# Mutations in a minibinder against ModE

The target is the molybdenum transport regulator ModE from Pseudomonadota.

Target sequence: MTAQETPISDGLNAAPASSASLRLHFHNGERLGPGKIELLEHLARERSISGAARAMGMAYRRAWLLIDDLNRMFAEPVVKTYPGRSQGAGGAELTPFGVRLIALFRAAERRTAEAVALQLRELDEALNPLPLARPASAASPAPAPAMRNADAG

Starting binder sequence: MSEEEKKQETLQLFEEAVESFLEFVMADKEFKKKLGEGLNFNGKEFKSEDDVKAYAKEVIEHSAKGYIKPLGMSKEELLEIGMDMVKMALAQ

Structure prediction before any mutation:
């Protein structure tokens, strides 16, 4: 682990920086968080629901249900799908509204992160400086599952 | 808030959304190299910056519709703003 072999390059593989996450709660009871947005971003690159699910390490059925939720959440569809043809299986892509939805959410995330940066820095400096290994048998607090998958809601 | 301040805030929202769209499309650090190889994105093949501009025009035109009335600006004026941002981003 010499400097010339150091895998650490300016924080790569270092502890992740403290950050905030955004979840929008709409008046009709619907919710939108970073997990659904990340799924859409992968769908645009993979051009299929199955490819997007694989990129996120998510079961296909779960990804399909999240896309279905998104397509019912707004007045315009977010994703359009193509039926399979003799050339191959069907695919999926973002509608123009779907691309706009991603852009609006990411812009809102940026504004939110900027708005709380001072508070977050103060809290970050107050953190316990020692990243303690936790005993395997100590009951790890159950992590909030929604945060790990970026949004169950 | 004054009418002018509301319009300024609304224009800023439009511009921020365009910026985030551009970051989404151009996220790959090797974006310009991959354009020459035929970058595939959201069902489109991008072989040149002109292909990116054409796609961006489609998305921005769709997005602009929601801003025409609040801003008192034409679709063409909003598109010009957005496409200037696209050109600046591609020039980097």
């Amino acid at each position: 682990m010499t400097a010339q072999e150091t895998p650490i390059s300016d924080g790569l593989n270092a502890a992740p920086a403290s950050s905030a996450s955004l979840r929008l709660h709409f008046h009709n009871g619907e919710r939108l968080g970073p997990g659904k947005i990340e799924l859409l971003e992968h769908l645009a690159r993979e051009r299929s629901i199955s490819g997007a699910a694989r990129a996120m390490g998510m079961a296909y059925r779960r990804a399909w249900l999240l896309i279905d939720d998104l397509n019912r959440m707004f007045a315009e569809p977010v994703v359009k799908t193509y039926p399979g043809r003799s050339q191959g299986a069907g695919g999926a892509e973002l509608t123009p509204f779907g691309v706009r939805l991603i852009a609006l959410f990411r812009a809102a995330e940026r504004r939110t992160a900027e708005a709380v940066a001072l508070q977050l820095r103060e809290l970050d400096e107050a953190l316990n400086p020692l990243p303690l290994a936790r005993p395997a048998s100590a009951a790890s607090p159950a992590p909030a599952p929604a945060m790990r998958n970026a949004d169950a809601g | 808030m004054s009418e002018e301040e509301k319009k300024q805030e609304t224009l800023q929202l439009f511009e921020e959304a365009v910026e985030s769209f551009l970051e989404f499309v151009m996220a790959d650090k090797e974006f310009k190299k991959k354009l020459g190889e035929g970058l595939n994105f959201n069902g489109k093949e991008f072989k040149s910056e002109d292909d990116v501009k054409a796609y961006a025009k489609e998305v921005i035109e769709h997005s602009a519709k929601g801003y025409i009335k609040p801003l008192g600006m034409s679709k063409e004026e909003l598109l010009e703003i957005g496409m200037d941002m696209v050109k600046m981003a591609l020039a980097q």

All structures and binding outcomes described here are computed predictions, and none comes from an experiment.

## Trial 1: L13E

In terms of predicted binding, L13E is a step backward from the starting design. L13, in the binder's first helix, only grazes target R111, and with glutamate there the binder has no reliable placement on the target. An acid beside an arginine might seem attractive, but proximity does not guarantee a salt bridge, and leucine's nonpolar surface may matter more. The starting sequence remains the working design.

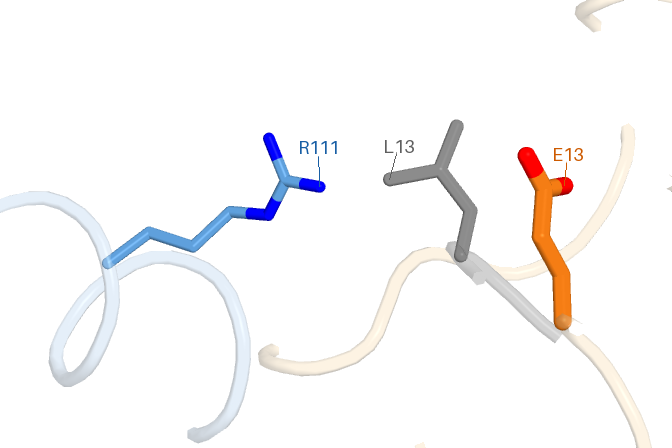
L13E overlaid on the earlier pose near target R111, with the old side chain gray, the new one orange and the target blue. The close-ups each come from a single predicted structure, whose polar contacts are dashed; the text counts only contacts that most of the models share.

## Trial 2: A17L

In the presence of A17L, modelled binding appears enhanced. Alanine at this first-helix position scarcely reaches target A103, L104 and A107, whereas leucine packs against target R100, A103 and L104. The longer side chain probably fills space left open against the target helix, outweighing the loss of packing between binder F24 and target R45. A17L enters the working design.

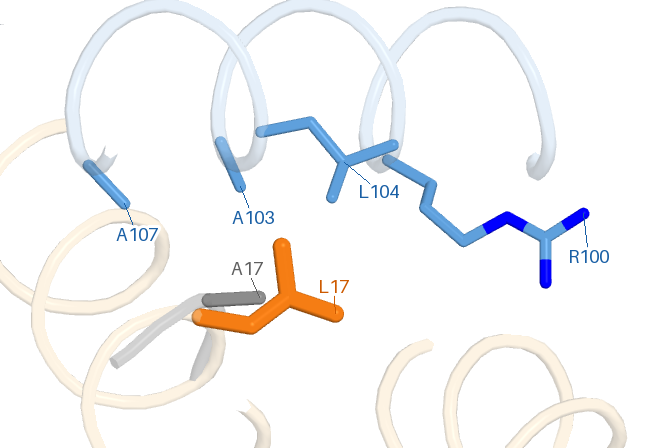
A17L beside target R100, A103, L104 and A107.

## Trial 3: E16D, F24Y and E58D

Prediction places the combination of E16D, F24Y and E58D far below the working design. Beforehand, binder E16 packs against target R111 and forms a salt bridge with it, while F24 nestles among target E41, A44, L94 and I102. Binder E58, in the third helix, merely brushes target P96.

The variant yields no dependable complex. Aspartate may be too short for the salt bridge, or the tyrosine hydroxyl may fit poorly in a largely nonpolar site, but the effects cannot be separated. None of the mutations is kept.

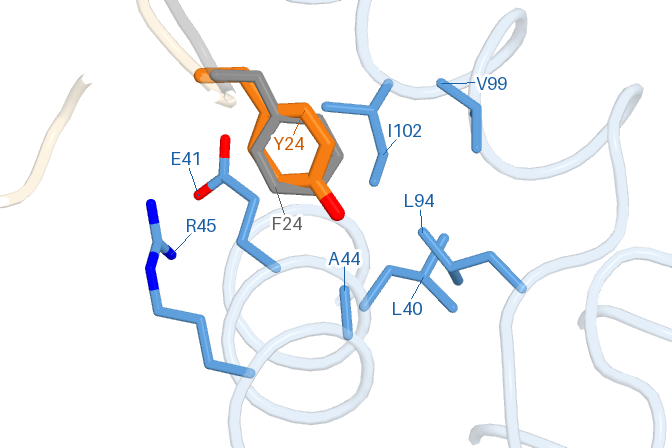
F24Y among target L40, E41, A44, R45, L94, V99 and I102.

## Trial 4: Q12V, L13V and L17F

Relative to the working design, Q12V, L13V and L17F together make a much poorer predicted binder. All lie in the first helix, where Q12 lightly touches target R111, L13 now packs against that arginine, and L17 meets target R100, A103 and L104.

No convincing binding mode remains. Valine branches close to the backbone and is less suited to a helix, and phenylalanine may crowd the space that leucine fills. Either could contribute, and the set is discarded.

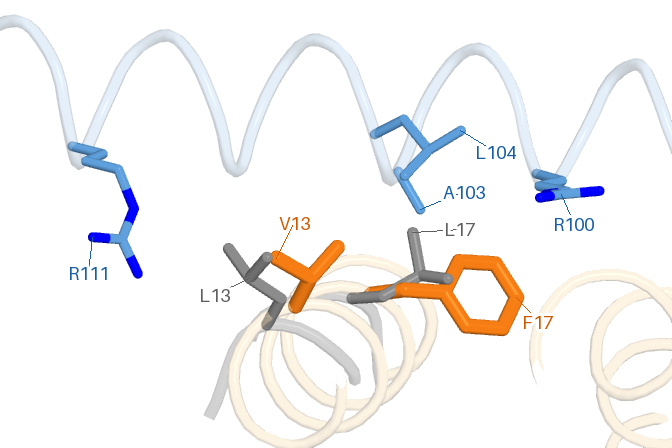
L17F and L13V with target R100, A103, L104 and R111.

## Trial 5: S20A

For computed binding, S20A is a large step backward from the working design. S20, in the binder's first helix, rests against target A103 and hydrogen-bonds to the backbone of target A107. The alanine variant cannot be placed with confidence. Losing the hydroxyl removes that hydrogen bond, on which this particular design may depend. The working design keeps serine.

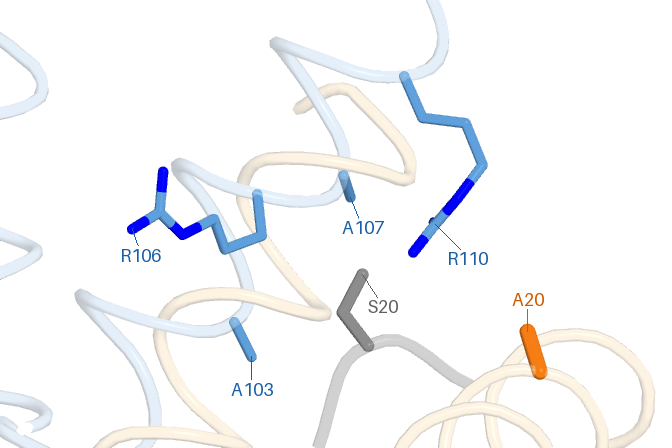
S20A overlaid on the earlier pose, near target A103, R106, A107 and R110.

## Trial 6: E3K

With E3K present, predicted binding appears unaffected. Neither glutamate nor lysine makes a lasting target contact from this position at the start of the first helix, which probably explains why a charge reversal is tolerated. Binder F24 regains its packing against target R45 without evident benefit. The mutation is not carried forward.

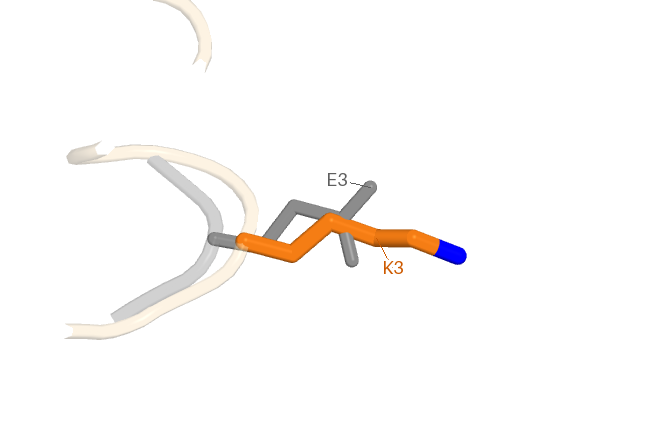
E3K, with no target residue close enough to be drawn.

## Trial 7: L13E

Modelled on the design that now carries A17L, L13E ranks far below the working design. Binder L13 here packs against target R111, and glutamate again leaves no trustworthy pose. The penalty is larger than in trial 1, plausibly because the leucine now has a fuller contact to lose. Arginine has a hydrocarbon stem as well as a charged tip, so a nonpolar partner can suit it. Leucine stays.

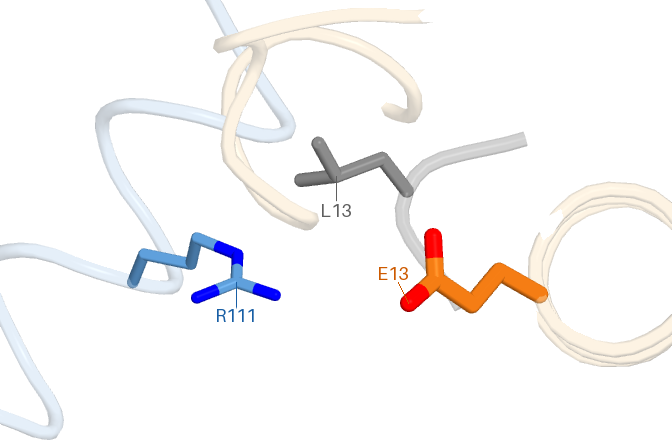
L13E superimposed on the earlier pose beside target R111.

## Trial 8: S20A, S63M and I68E

Compared with the working design, S20A, S63M and I68E together give a far better predicted binder. A20 gives up the serine hydrogen bond and packs against target A103 and A107. In the third helix, M63 packs against target R100 as serine did, and its backbone now hydrogen-bonds to that arginine. The backbone of binder K65, in the following loop, does likewise, while L17 loses its contact with R100. Position 68, in the fourth helix, has no persistent target contact before or after.

S20A alone is strongly unfavorable in trial 5, so its companions evidently change or outweigh its effect. New anchoring around target R100 may make the serine hydrogen bond dispensable, although no single mutation can be credited. All three enter the working design.

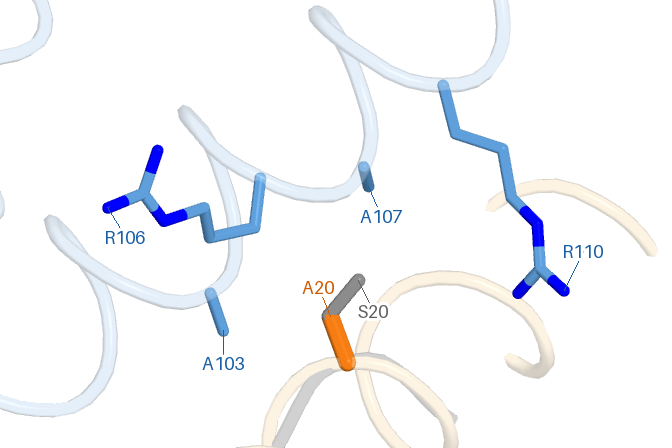
S20A facing target A103, R106, A107 and R110.

## Trial 9: F24I

In terms of expected binding, F24I is a step down from the working design. Binder F24, late in the first helix, packs against target E41, A44, L94 and I102, and its backbone hydrogen-bonds to target R45. Isoleucine reaches only target I102 and A103. It is hydrophobic too, but apparently lacks the ring's ability to span the target's helices and strand. F24 is retained.

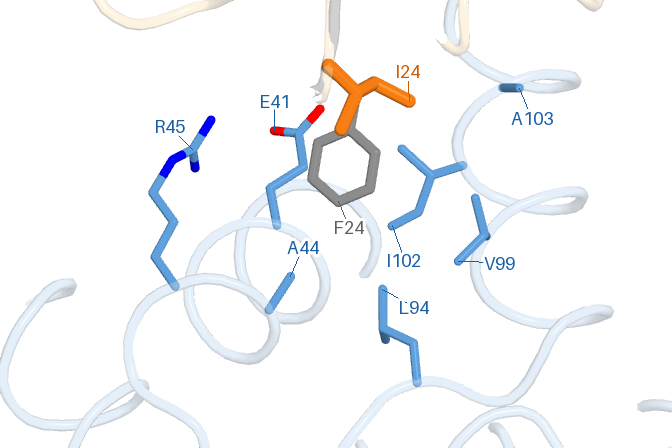
F24I among target E41, A44, R45, L94, V99, I102 and A103.

## Trial 10: F41Q, N42H and K65Q

In the presence of F41Q, N42H and K65Q, computed binding appears greatly diminished. Binder F41, on the first strand, ordinarily lies against target A44 and R45. Binder N42, in the adjoining loop, packs against and hydrogen-bonds to target A44 and L94, and the K65 backbone bonds to target R100.

The variant has no well-defined pose. Glutamine at 65 could in principle keep a backbone bond, so suspicion falls more on binder positions 41 and 42, though this trial cannot apportion the loss. The working design is unchanged.

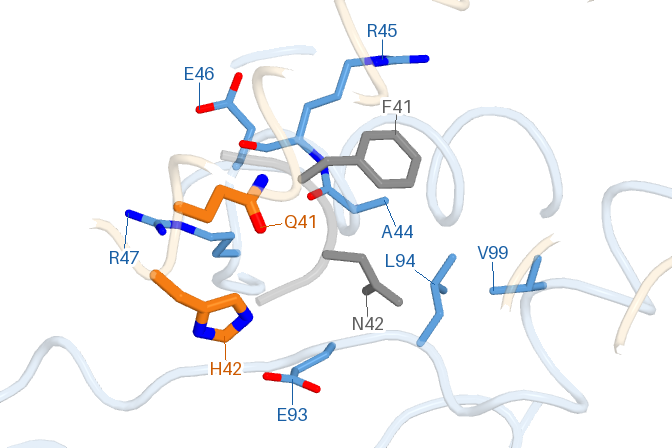
N42H and F41Q overlaid on the earlier pose, with target A44, R45, R47, L94 and neighbors.

## Trial 11: F24V

Calculation puts F24V far below the working design. Where phenylalanine contacts target E41, A44, L94 and I102, valine gives no credible complex. Valine is smaller still than the isoleucine of trial 9 and fares worse, which suggests that this site needs volume and reach as well as nonpolar character. F24 again stays.

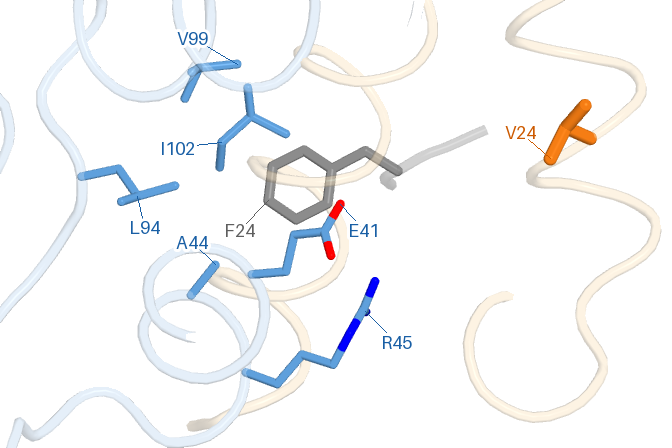
F24V superimposed on the earlier pose among target E41, A44, R45, L94, V99 and I102.

## Trial 12: N42H

Relative to the working design, N42H alone makes a far poorer predicted binder. Histidine in this loop preserves the packing against target A44 and L94 and the hydrogen bond to the L94 backbone. What disappears is the backbone-to-backbone hydrogen bond with target A44. The bulkier ring may shift the loop enough to spoil that pairing, and this mutation could by itself account for the loss in trial 10. It is set aside.

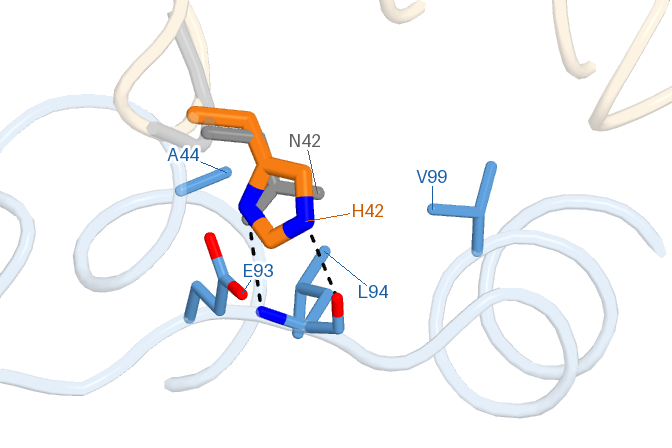
N42H beside target A44, E93, L94 and V99.

## Trial 13: L17K, D51E and K53M

For modelled binding, L17K, D51E and K53M together are a major setback from the working design. Binder L17 packs against target A103 and L104, while D51 and K53, in the third helix, make no sustained target contact. The variant cannot be reliably positioned. A charged lysine facing a nonpolar patch is the likeliest cause, although it is not tested alone. All three mutations are dropped.

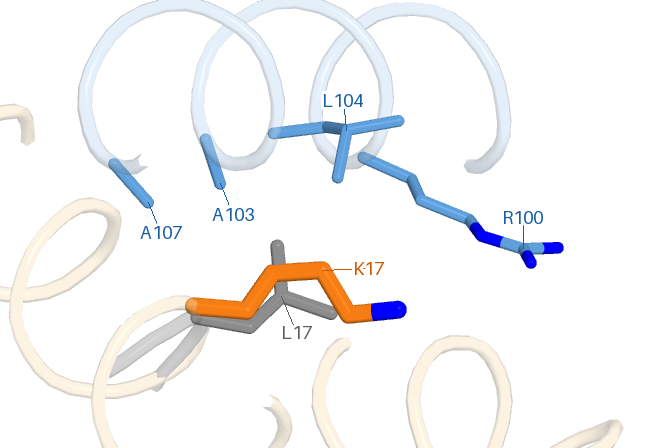
L17K near target R100, A103, L104 and A107.

## Trial 14: E16S

With E16S in place, predicted binding appears diminished. The first-helix glutamate forms a salt bridge with target R111, whereas serine only skims target A107 and R110. Binder L13 also loses its packing against R111, suggesting that the salt bridge helps hold the arginine where the leucine can meet it. E16 is kept.

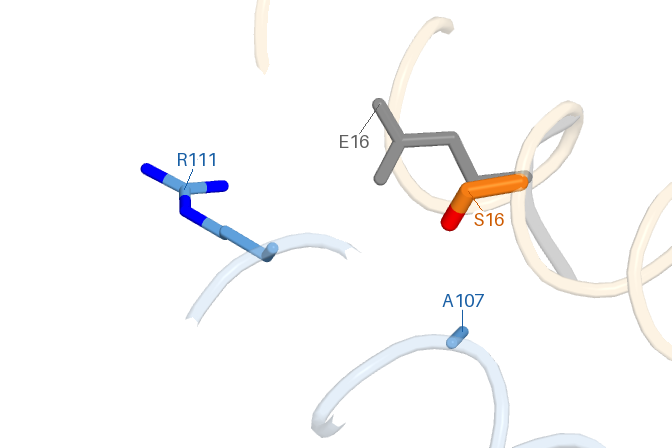
E16S with target A107 and R111.

## Trial 15: Q12K

Prediction places Q12K level with the working design. Glutamine and lysine alike make only glancing contact with target R111 from the first helix. The added positive charge probably stays in solvent, where it need not approach the arginine's own charge. The mutation is not adopted.

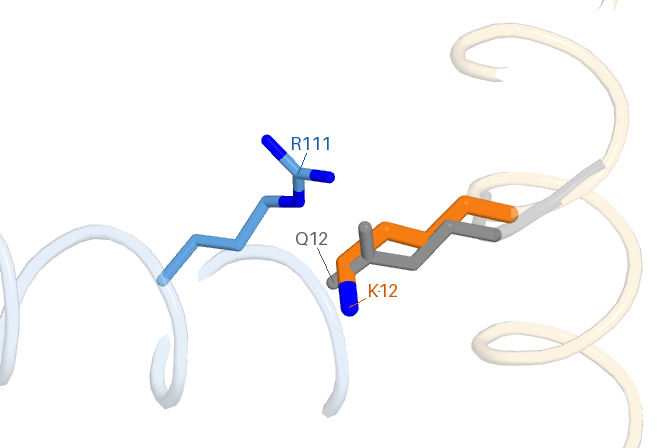
Q12K beside target R111.

## Trial 16: H62S

Against the working design, H62S gives a roughly equivalent predicted binder. Binder H62, in the third helix, packs against target P96, F97 and R100, and its backbone hydrogen-bonds to R100. Serine keeps only the hydrogen bond, and binder M63 also stops packing against R100. That so much packing can go with little effect suggests that backbone bonding matters more here. The working design retains histidine.

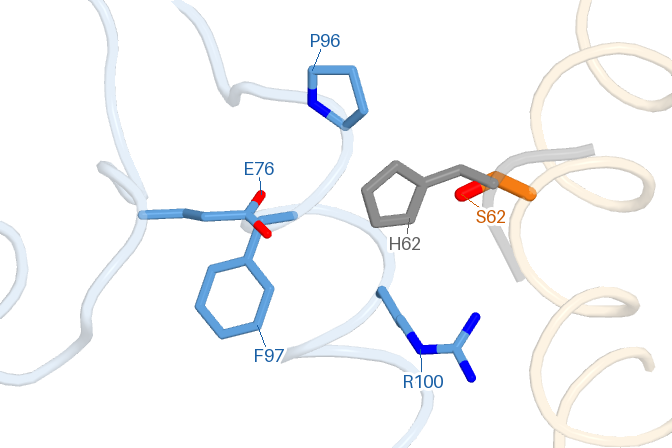
H62S near target E76, P96, F97 and R100.

## The resulting design

The best design is that of trial 8, carrying A17L, S20A, S63M and I68E. It is predicted to bind far better than the starting design, and its interface is modelled with confidence.

Final binder sequence: MSEEEKKQETLQLFEELVEAFLEFVMADKEFKKKLGEGLNFNGKEFKSEDDVKAYAKEVIEHMAKGYEKPLGMSKEELLEIGMDMVKMALAQ

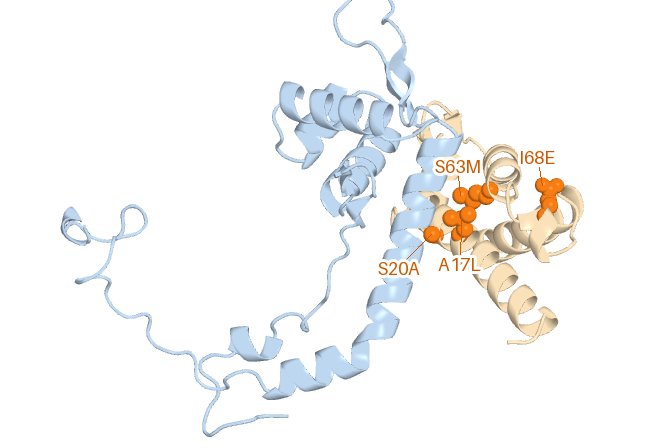
The whole final complex, with the target pale blue, the binder pale orange and the side chains that differ from the start as orange spheres.

## What ModE asks of a binder

Along the binder's first helix, the predictions favor leucine at 13 against target R111, glutamate at 16 to pair with that arginine, and leucine at 17 over target A103 and L104. Phenylalanine is preferred at 24, spanning target E41, A44, L94 and I102. Asparagine is preferred at 42, where it allows backbone pairing with target A44.

The favored design also offers the backbone of positions 62, 63 and 65 to target R100, and alanine at 20 is supported only in company with M63 and E68. Other modelled contacts are not tested individually: binder E19 and E23 form salt bridges with target R110, binder F21 and V59 cover target V99, binder N40 meets target R47, and binder F41 lies on target A44 and R45.

The predictions argue against glutamate at 13, serine at 16, smaller branched side chains at 24, histidine at 42 and, less certainly, lysine or phenylalanine at 17. Positions 3, 12 and 62 tolerate the substitutions tried, with no predicted gain.